A binder for this site on a GAF domain-containing protein from Zwartia has a mixed surface to satisfy. The site is built from helices, with exposed leucine, isoleucine and alanine side chains lying among glutamines and charged residues. Covering the nonpolar patches releases water, which is favorable, but any polar group buried along the way needs a new hydrogen-bonding partner.

Target sequence: MKDALNKKVQQLCHGVDEIAMALLERELLTINLFHPEQMELERLFSSNPQAYPTGGRKQKRGTAWGQHVLIDQKVFVGEGIDAIRQSFDDHETITRLGLQSIINIPITSDTHCLGTLNILMKHPKIRTEHIDTARQLGTLLRTGLLDLHCNTPK

Starting nanobody sequence: EVQLQESGGGLVQAGGSLRLSCAASGRTSSIIIMGWFRQAPGKEREFVAEIFVYGGTTYYADSVKGRFTISRDNAKNTVYLQMNSLKPEDTAVYYCAALLLSPDLPRYWGQGTQVTVSS

Co-folded model of the target and the binder:
Amino acid sequence: MKDALNKKVQQLCHGVDEIAMALLERELLTINLFHPEQMELERLFSSNPQAYPTGGRKQKRGTAWGQHVLIDQKVFVGEGIDAIRQSFDDHETITRLGLQSIINIPITSDTHCLGTLNILMKHPKIRTEHIDTARQLGTLLRTGLLDLHCNTPK
Amino acid sequence: EVQLQESGGGLVQAGGSLRLSCAASGRTSSIIIMGWFRQAPGKEREFVAEIFVYGGTTYYADSVKGRFTISRDNAKNTVYLQMNSLKPEDTAVYYCAALLLSPDLPRYWGQGTQVTVSS
């Protein structure tokens, strides 16, 4: 049961990535699960596992980005490398991949953040339709992340 | 708005095969997932299979995995359901569905096609 649910969630993530590649020209896409008691993110999916492998935990307590996206549950849109580095700390990888812009979508249910959808592109300008598409992909992911949260042992 | 037209249903003996087709028309550029659901008499509509339009990722209900294959012809906005090793419990009205990437993520349904598997 848990393995089948996780497999369905992974296939959903892969399908979302395919849409983002086609419609947003994503260079990198990650999907994170949020652990609110620890204020940590766990990478559930990566379009580039060699550069950004799944698993592990990243502490976001005390960061402005964490407050904005995880606690205040607001979209973050960034143009340029400095904006990307507010949530990604690997300068060499960011430069090597040619990343120039980012959209971070909090995936929420009611008043709780379940995780984040993170879309990074080589082009520096983010238009409103890019943000709208990303939000809709976040909504598509919500049910999968909600099921995973509900079926995770406490 | 999107219109979905199913075809290929019919009567088949147990162990046999059928291929369903679903052609989409209208504002098809917003479709991101197409798939199949089925409804047997007295039961709720249940998921069968789906395919992501971009890249072709698929998912199947456990009850049909290994026997049914969903595929898509991108040029014709058409999805297919190849149903092999059919069983009497596969008897149902099969509905095509399409999910659109737009506000509220609306899902559209076809009218359905009857599949009857005799023992």
């Amino acid at each position: 049961m848990k393995d089948a649910l996780n497999k369905k969630v992974q296939q959903l993530c892969h399908g979302v990535d395919e849409i983002a590649m086609a419609l947003l020209e994503r260079e990198l896409l990650t999907i994170n699960l949020f652990h609110p008691e620890q204020m940590e993110l766990e990478r559930l999916f990566s379009s580039n596992p060699q550069a950004y492998p799944t698993g592990g935990r990243k502490q976001k307590r005390g960061t402005a980005w964490g407050q904005h996206v995880l606690i205040d549950q607001k979209v973050f849109v960034g143009e340029g490398i400095d904006a990307i580095r507010q949530s990604f700390d690997d300068h060499e990888t960011i430069t090597r991949l040619g990343l120039q812009s980012i959209i971070n979508i909090p995936i929420t249910s009611d008043t709780h953040c379940l995780g984040t959808l993170n879309i990074l592109m080589k082009h520096p300008k983010i238009r409103t339709e890019h943000i709208d598409t990303a939000r809709q992909l976040g909504t598509l992911l919500r049910t999968g992340l909600l099921d995973l949260h509900c079926n995770t042992p406490k | 708005e999107v219109q979905l037209q199913e075809s290929g249903g019919g009567l088949v003996q147990a162990g046999g095969s059928l291929r369903l087709s679903c052609a989409a028309s209208g504002r098809t550029s917003s479709i991101i997932i197409m798939g199949w659901f089925r409804q047997a008499p007295g039961k709720e509509r249940e998921f069968v299979a789906e395919i992501f339009v971009y890249g072709g990722t698929t998912y199947y209900a456990d009850s049909v995995k290994g026997r049914f294959t969903i595929s898509r012809d991108n040029a014709k906005n058409t999805v297919y359901l190849q149903m092999n090793s059919l069983k009497p419990e596969d008897t149902a009205v099969y509905y095509c569905a399409a999910l659109l990437l737009s506000p509220d993520l609306p899902r559209y349904w076809g009218q359905g096609t009857q599949v009857t598997v005799s023992s």

Residues are numbered sequentially along each chain, not by an antibody convention. All structures and outcomes here are computed, reflecting how a predictive model judges each variant's interface, and none is measured.

At the start, the nanobody's CDR2 loop lies along the target helix that runs from Lys8 to Leu23, and Ile32 of CDR1 rests on the target's Ile19. CDR3 reaches a second helix at Gln136, Thr139 and Leu140. Each trial makes a substitution in the nanobody and compares it with the working design, the best so far.

## Trial 1: Gly55 to Ser

Gly55, in CDR2, only grazes the target's Glu18. Changing it to Ser is expected to hurt badly, so the starting sequence remains the working design. The model cannot place the variant on the target with confidence. Glycine allows backbone angles that other residues find costly, and this loop may depend on them.

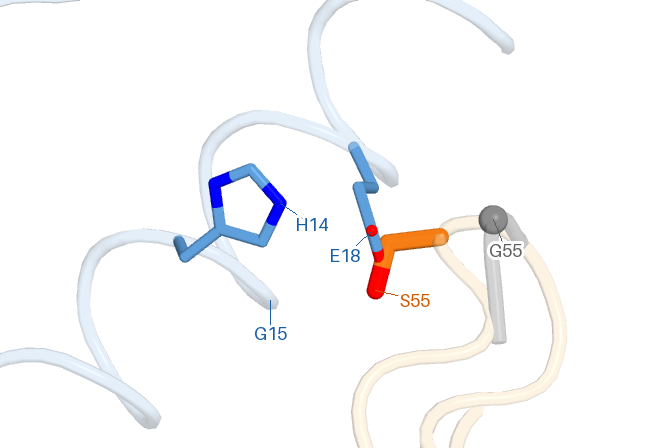
Gly55 to Ser, overlaid on the earlier pose near His14, Gly15 and Glu18, with the old side chain gray, the new one orange and target residues blue. The close-ups each come from a single predicted structure, whose polar contacts are dashed; the description keeps to bonds found in a majority of the models.

## Trial 2: Leu101 to Tyr

Leu101, in CDR3, lies against the target's Gln136. With Tyr here, predicted affinity is much lower, and Leu stays. No reliable pose emerges, so there are no new contacts to inspect. A long, rigid ring with a polar tip may fit poorly where a compact hydrocarbon sat.

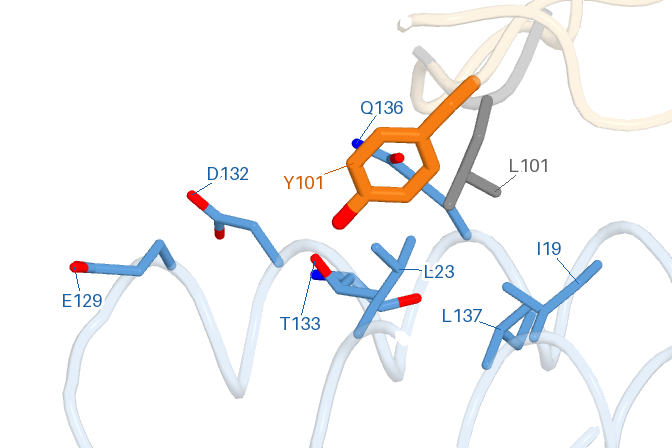
Leu101 to Tyr, overlaid on the earlier pose near the target's Ile19, Leu23, Thr133, Gln136 and Leu137.

## Trial 3: Tyr59 to Arg

Tyr59 of CDR2 rests against the target's Lys8 and Gln11. The modelled interface improves with Arg, and this variant becomes the working design. Arg59 keeps the Gln11 contact and reaches Leu12, while the nanobody's framework residue Asp62 gains a salt bridge with Lys8. Arginine's flexible stem can pack on nonpolar surface, and removing the ring may free Lys8 to pair with Asp62.

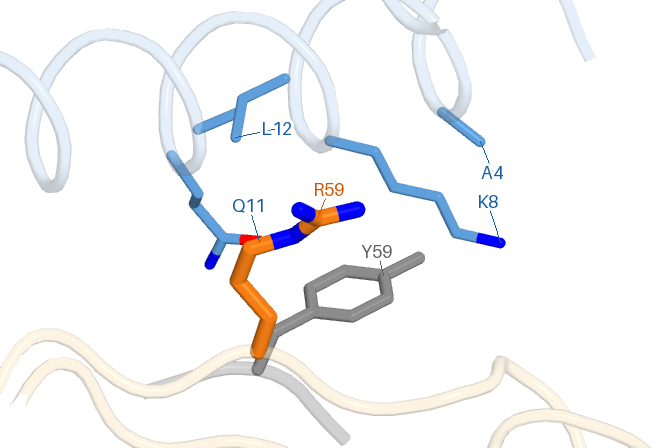
Tyr59 to Arg, with the target's Ala4, Lys8, Gln11 and Leu12.

## Trial 4: Phe52 to Gly

The ring of Phe52, in CDR2, covers the target's Gly15 and Ile19. The Gly variant is predicted to bind far more weakly and is set aside. Its position on the target is uncertain. A glycine in a helix leaves a shallow hollow, and removing the ring probably leaves the one at Gly15 unfilled.

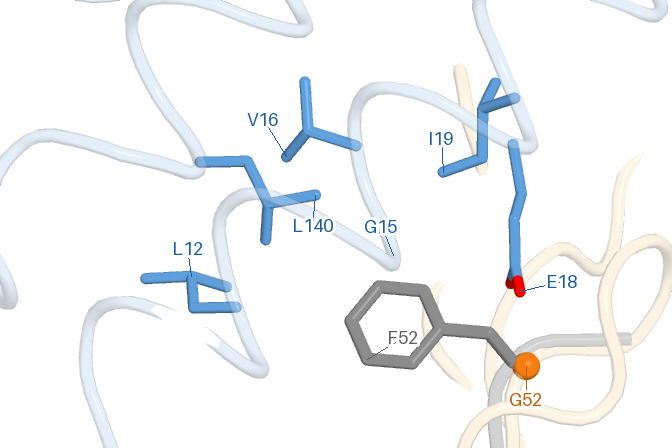
Phe52 to Gly, overlaid on the earlier pose near the target's Leu12, Gly15, Val16 and Ile19.

## Trial 5: Gly55 to Lys

This substitution puts a positive side chain on Gly55, which still just brushes the target's acidic Glu18. It is computed to be strongly unfavorable, and Gly is retained. The model finds no convincing pose despite the complementary charge. Since small, neutral Ser also fares badly, the likely trouble is having a side chain here at all.

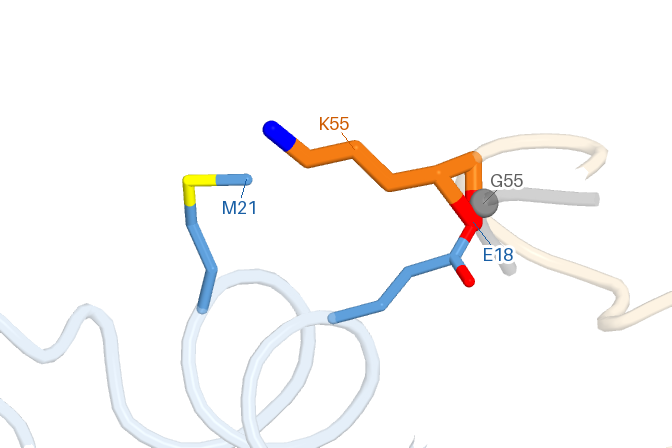
Gly55 to Lys, with the target's Glu18 and Met21.

## Trial 6: Tyr54 to His

Tyr54, in CDR2, touches the target's nonpolar Ile19, Ala22 and Leu23. Predicted affinity is higher with His, which joins Arg59 in the working design. The smaller ring keeps Ile19 and Ala22 but no longer reaches Leu23. It may sit more easily against the helix, though the contacts alone do not explain the gain.

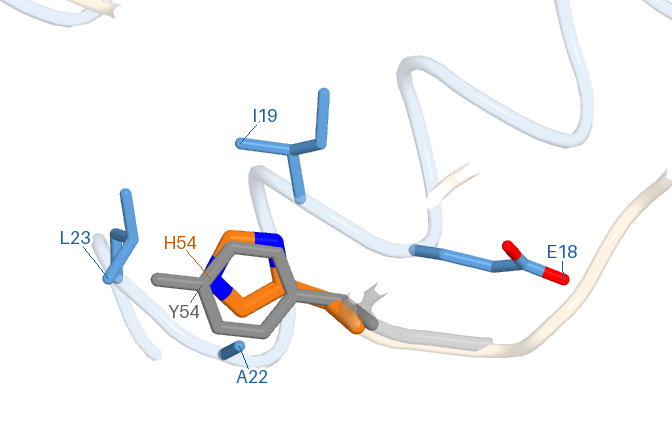
Tyr54 to His, with the target's Glu18, Ile19, Ala22 and Leu23.

## Trial 7: Ser102 to Phe

Ser102, in CDR3, meets the target's Gln136 through a backbone hydrogen bond. Replacing it with Phe is expected to help, and the substitution is carried forward. The hydrogen bond gives way to packing against Asp132, Thr133 and Gln136. Even these polar residues offer methylene or methyl groups, and a broad ring probably gains by covering surface that serine cannot reach.

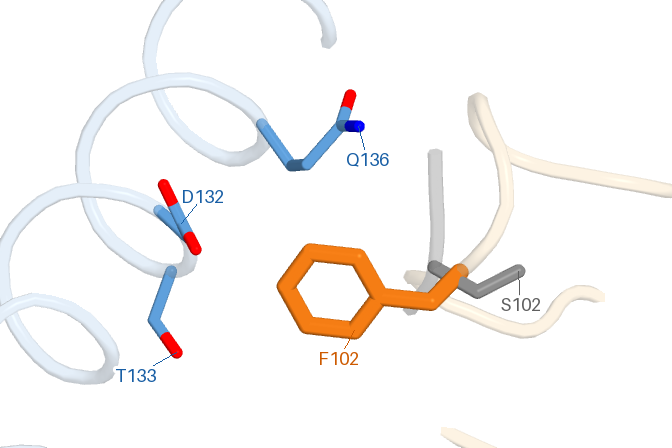
Ser102 to Phe, with the target's Asp132, Thr133 and Gln136.

## Trial 8: Thr57 to Lys

Thr57, in CDR2, now sits against the target's Gly15 and hydrogen-bonds to Glu18 through both backbone and side chain. With Lys, the modelled interface deteriorates sharply, and Thr stays. No dependable pose is found. Threonine holds its hydroxyl close to the backbone, an arrangement that a long, mobile lysine probably cannot reproduce.

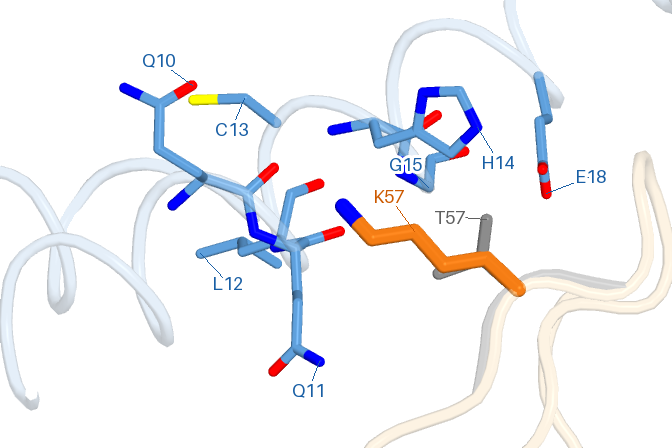
Thr57 to Lys, overlaid on the earlier pose near the target's Gln11, His14, Gly15 and Glu18.

## Trial 9: Thr57 to Tyr

Tyr offers a hydroxyl on an aromatic ring in place of Thr57, with its Gly15 contact and Glu18 hydrogen bonds. Predicted affinity is far lower, leaving the working design unchanged. Tyr57 lies on the target's Gln11 and Gly15, but neither it nor the backbone of neighboring Gly56 keeps a bond to Glu18. A new hydrogen bond from the nanobody's Asp104 to Gln136 does not compensate. The ring probably disturbs the loop's fit around the glutamate.

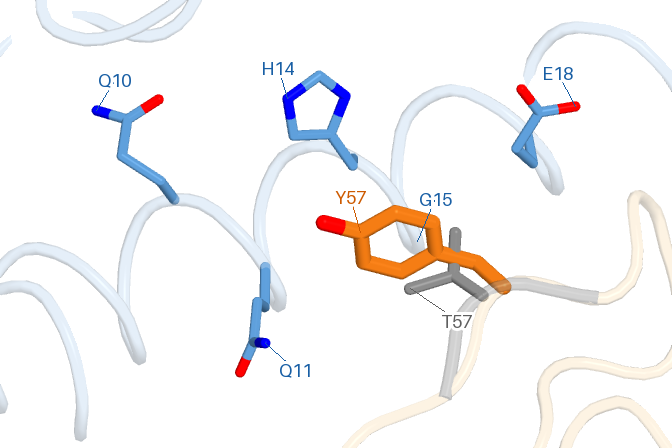
Thr57 to Tyr, with the target's Gln11, His14, Gly15 and Glu18.

## Trial 10: Phe52 to Leu

Here Phe52, which lies over the target's Gly15 and Ile19, becomes another hydrophobic residue, Leu. The change is expected to hurt greatly and is dropped. The variant has no trustworthy placement. Hydrophobicity alone seems insufficient, perhaps because a branched chain cannot lie against the helix as a flat ring does.

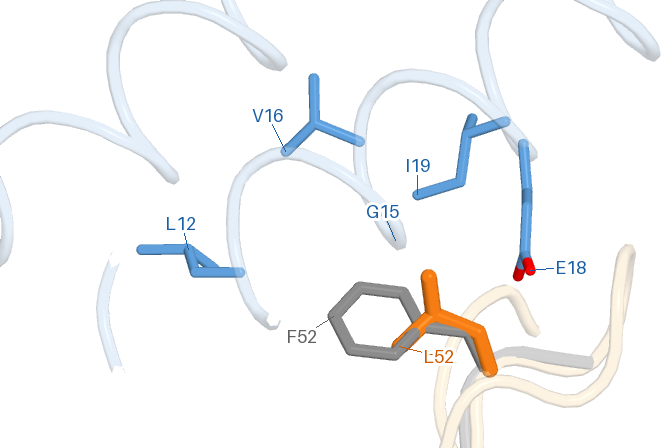
Phe52 to Leu, overlaid on the earlier pose near the target's Gly15, Val16 and Ile19.

## Trial 11: Leu99 to Phe

Leu99, in CDR3, makes only glancing contact with the target's Leu140. The Phe variant is predicted to bind more weakly, so Leu remains. The larger side chain finds no consistent target contact, and over in CDR2, Gly56 loses its backbone bond to Glu18. The added bulk may shift the loops without covering any more of the target.

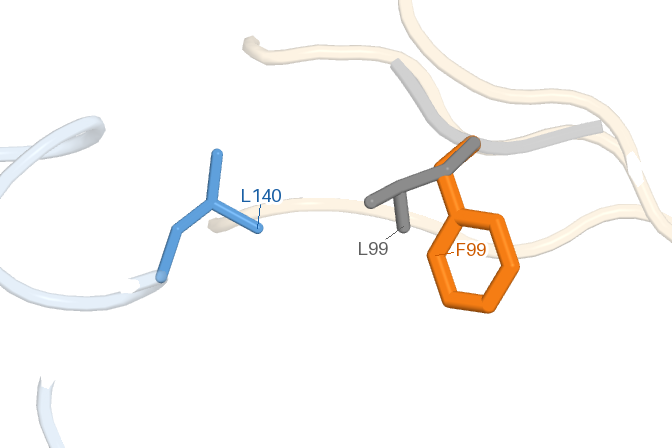
Leu99 to Phe, with the target's Leu140.

## Trial 12: Phe52 to Asn

Asn puts a small polar amide where Phe52 meets the target's Gly15 and Ile19. This is computed to be highly unfavorable, and Phe is kept. The model does not settle on a pose. Taken with Gly and Leu, the result suggests that this patch needs a broad, flat, nonpolar face.

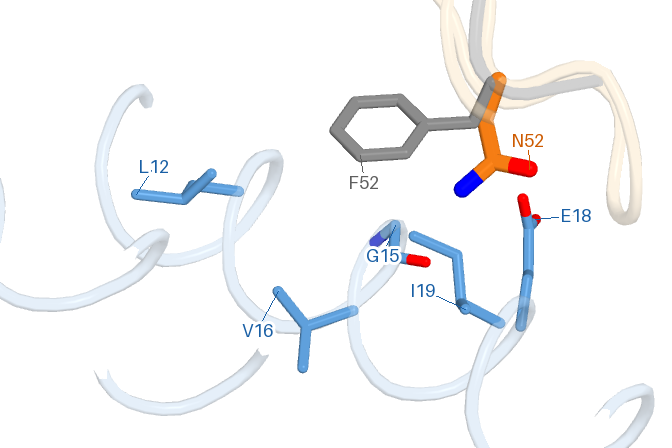
Phe52 to Asn, overlaid on the earlier pose near the target's Gly15, Val16 and Ile19.

## Trial 13: Thr57 to Arg

Thr57, nestled against the target's Gly15 and bonded to Glu18, is exchanged for positively charged Arg. Predicted binding is much weaker, and the substitution is not kept. Arg57 does form a salt bridge with Glu18 and touches Gln11 and His14, while the nanobody's Asp104 gains a bond to Gln136. However, Gly55 and Gly56 lose their backbone bonds to Glu18, and Arg59 leaves Leu12. The salt bridge apparently comes at the cost of the whole loop's close fit.

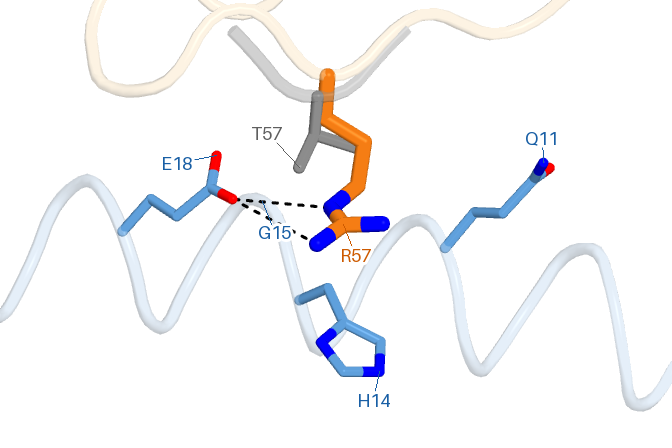
Thr57 to Arg, with the target's Gln11, His14, Gly15 and Glu18.

## Trial 14: Thr57 to His

His, a compact ring able to donate a hydrogen bond, replaces Thr57 at the target's Gly15 and Glu18. The modelled interface deteriorates severely, so Thr remains. His57 bonds to Glu18 and packs against it and His14, but the Gly15 contact disappears, as do Gly56's bond to Glu18 and Arg59's contact with Leu12. Every replacement tried here is larger than threonine, which points to limited room as the shared problem.

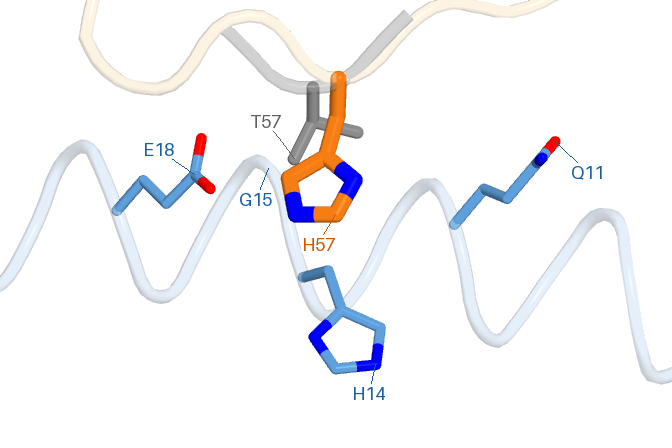
Thr57 to His, with the target's Gln11, His14, Gly15 and Glu18.

## Trial 15: Leu101 to Asn

Leu101, still resting on the target's Gln136, becomes Asn, similar in shape but polar. Predicted affinity is much lower, and Leu is retained. The pose is too uncertain to interpret. Together with the Tyr result, this suggests a need for both moderate size and nonpolar character, plausibly because the target's Leu23 and Leu137 lie nearby.

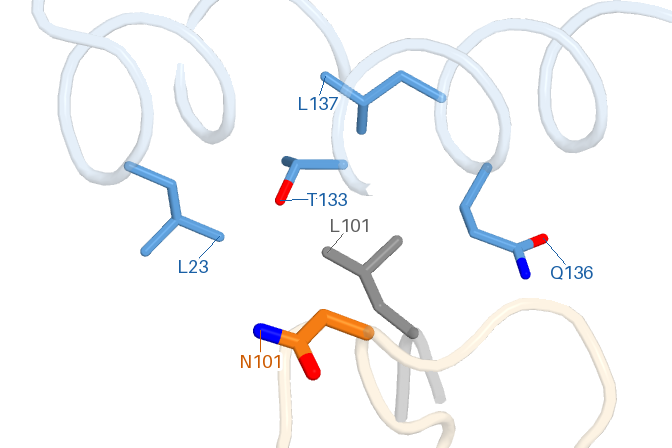
Leu101 to Asn, overlaid on the earlier pose near the target's Leu23, Thr133, Gln136 and Leu137.

## Trial 16: His54 to Tyr

With Phe102 present, His54 rests only on the target's Ala22, and this substitution restores the original Tyr. Predicted affinity is essentially unchanged, so His stays. Tyr54 regains Ile19 and Leu23, while Gly56 loses its bond to Glu18, and these effects may cancel. The earlier advantage of His therefore seems to depend on the rest of the sequence.

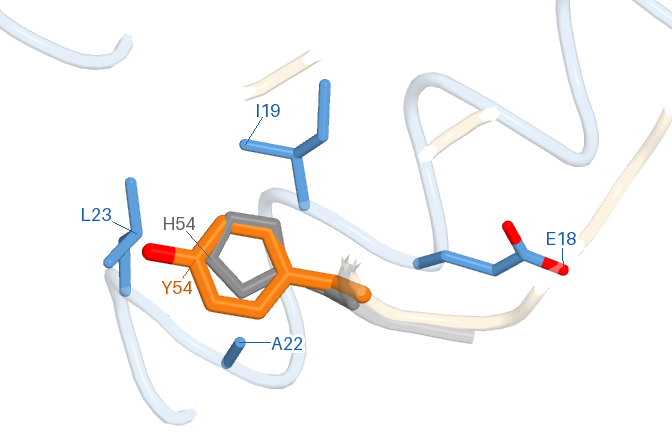
His54 to Tyr, with the target's Glu18, Ile19, Ala22 and Leu23.

## What this target wants from a binder

The best design combines Tyr59 to Arg, Tyr54 to His and Ser102 to Phe. It is predicted to bind far more tightly than the starting nanobody, and its interface is modelled with confidence.

Final sequence: EVQLQESGGGLVQAGGSLRLSCAASGRTSSIIIMGWFRQAPGKEREFVAEIFVHGGTTRYADSVKGRFTISRDNAKNTVYLQMNSLKPEDTAVYYCAALLLFPDLPRYWGQGTQVTVSS

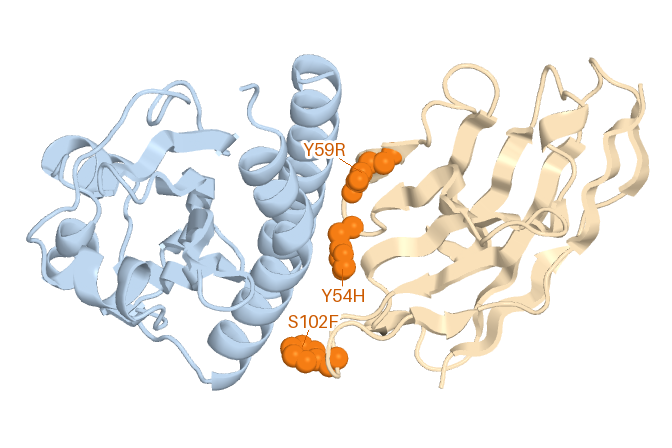
The final complex, with the target pale blue, the nanobody pale orange and the side chains that differ from the start as orange spheres.

On the first helix, the predictions favor a close-fitting CDR2. The nanobody's Phe52 supplies a flat nonpolar face over the target's Gly15 and Ile19, with Ile32 also covering Ile19. Gly55, Gly56 and Thr57 surround the target's Glu18 with backbone hydrogen bonds, joined by the threonine hydroxyl. Position 54 accepts either His or Tyr against Ala22. Arg is favored at 59, where it lies along the target's Gln11 and Leu12, with Asp62 pairing with Lys8.

On the second helix, they favor nonpolar cover from CDR3: Leu101 on the target's Gln136, Phe102 across Asp132, Thr133 and Gln136, and Leu105 over Gln136, Thr139 and Leu140.

The predictions disfavor shrinking Phe52, adding a side chain at Gly55, enlarging Thr57 or Leu99, and making Leu101 bulky or polar. Above all, they favor meeting Glu18 with a snug loop of small residues over reaching for it with a long, positively charged side chain.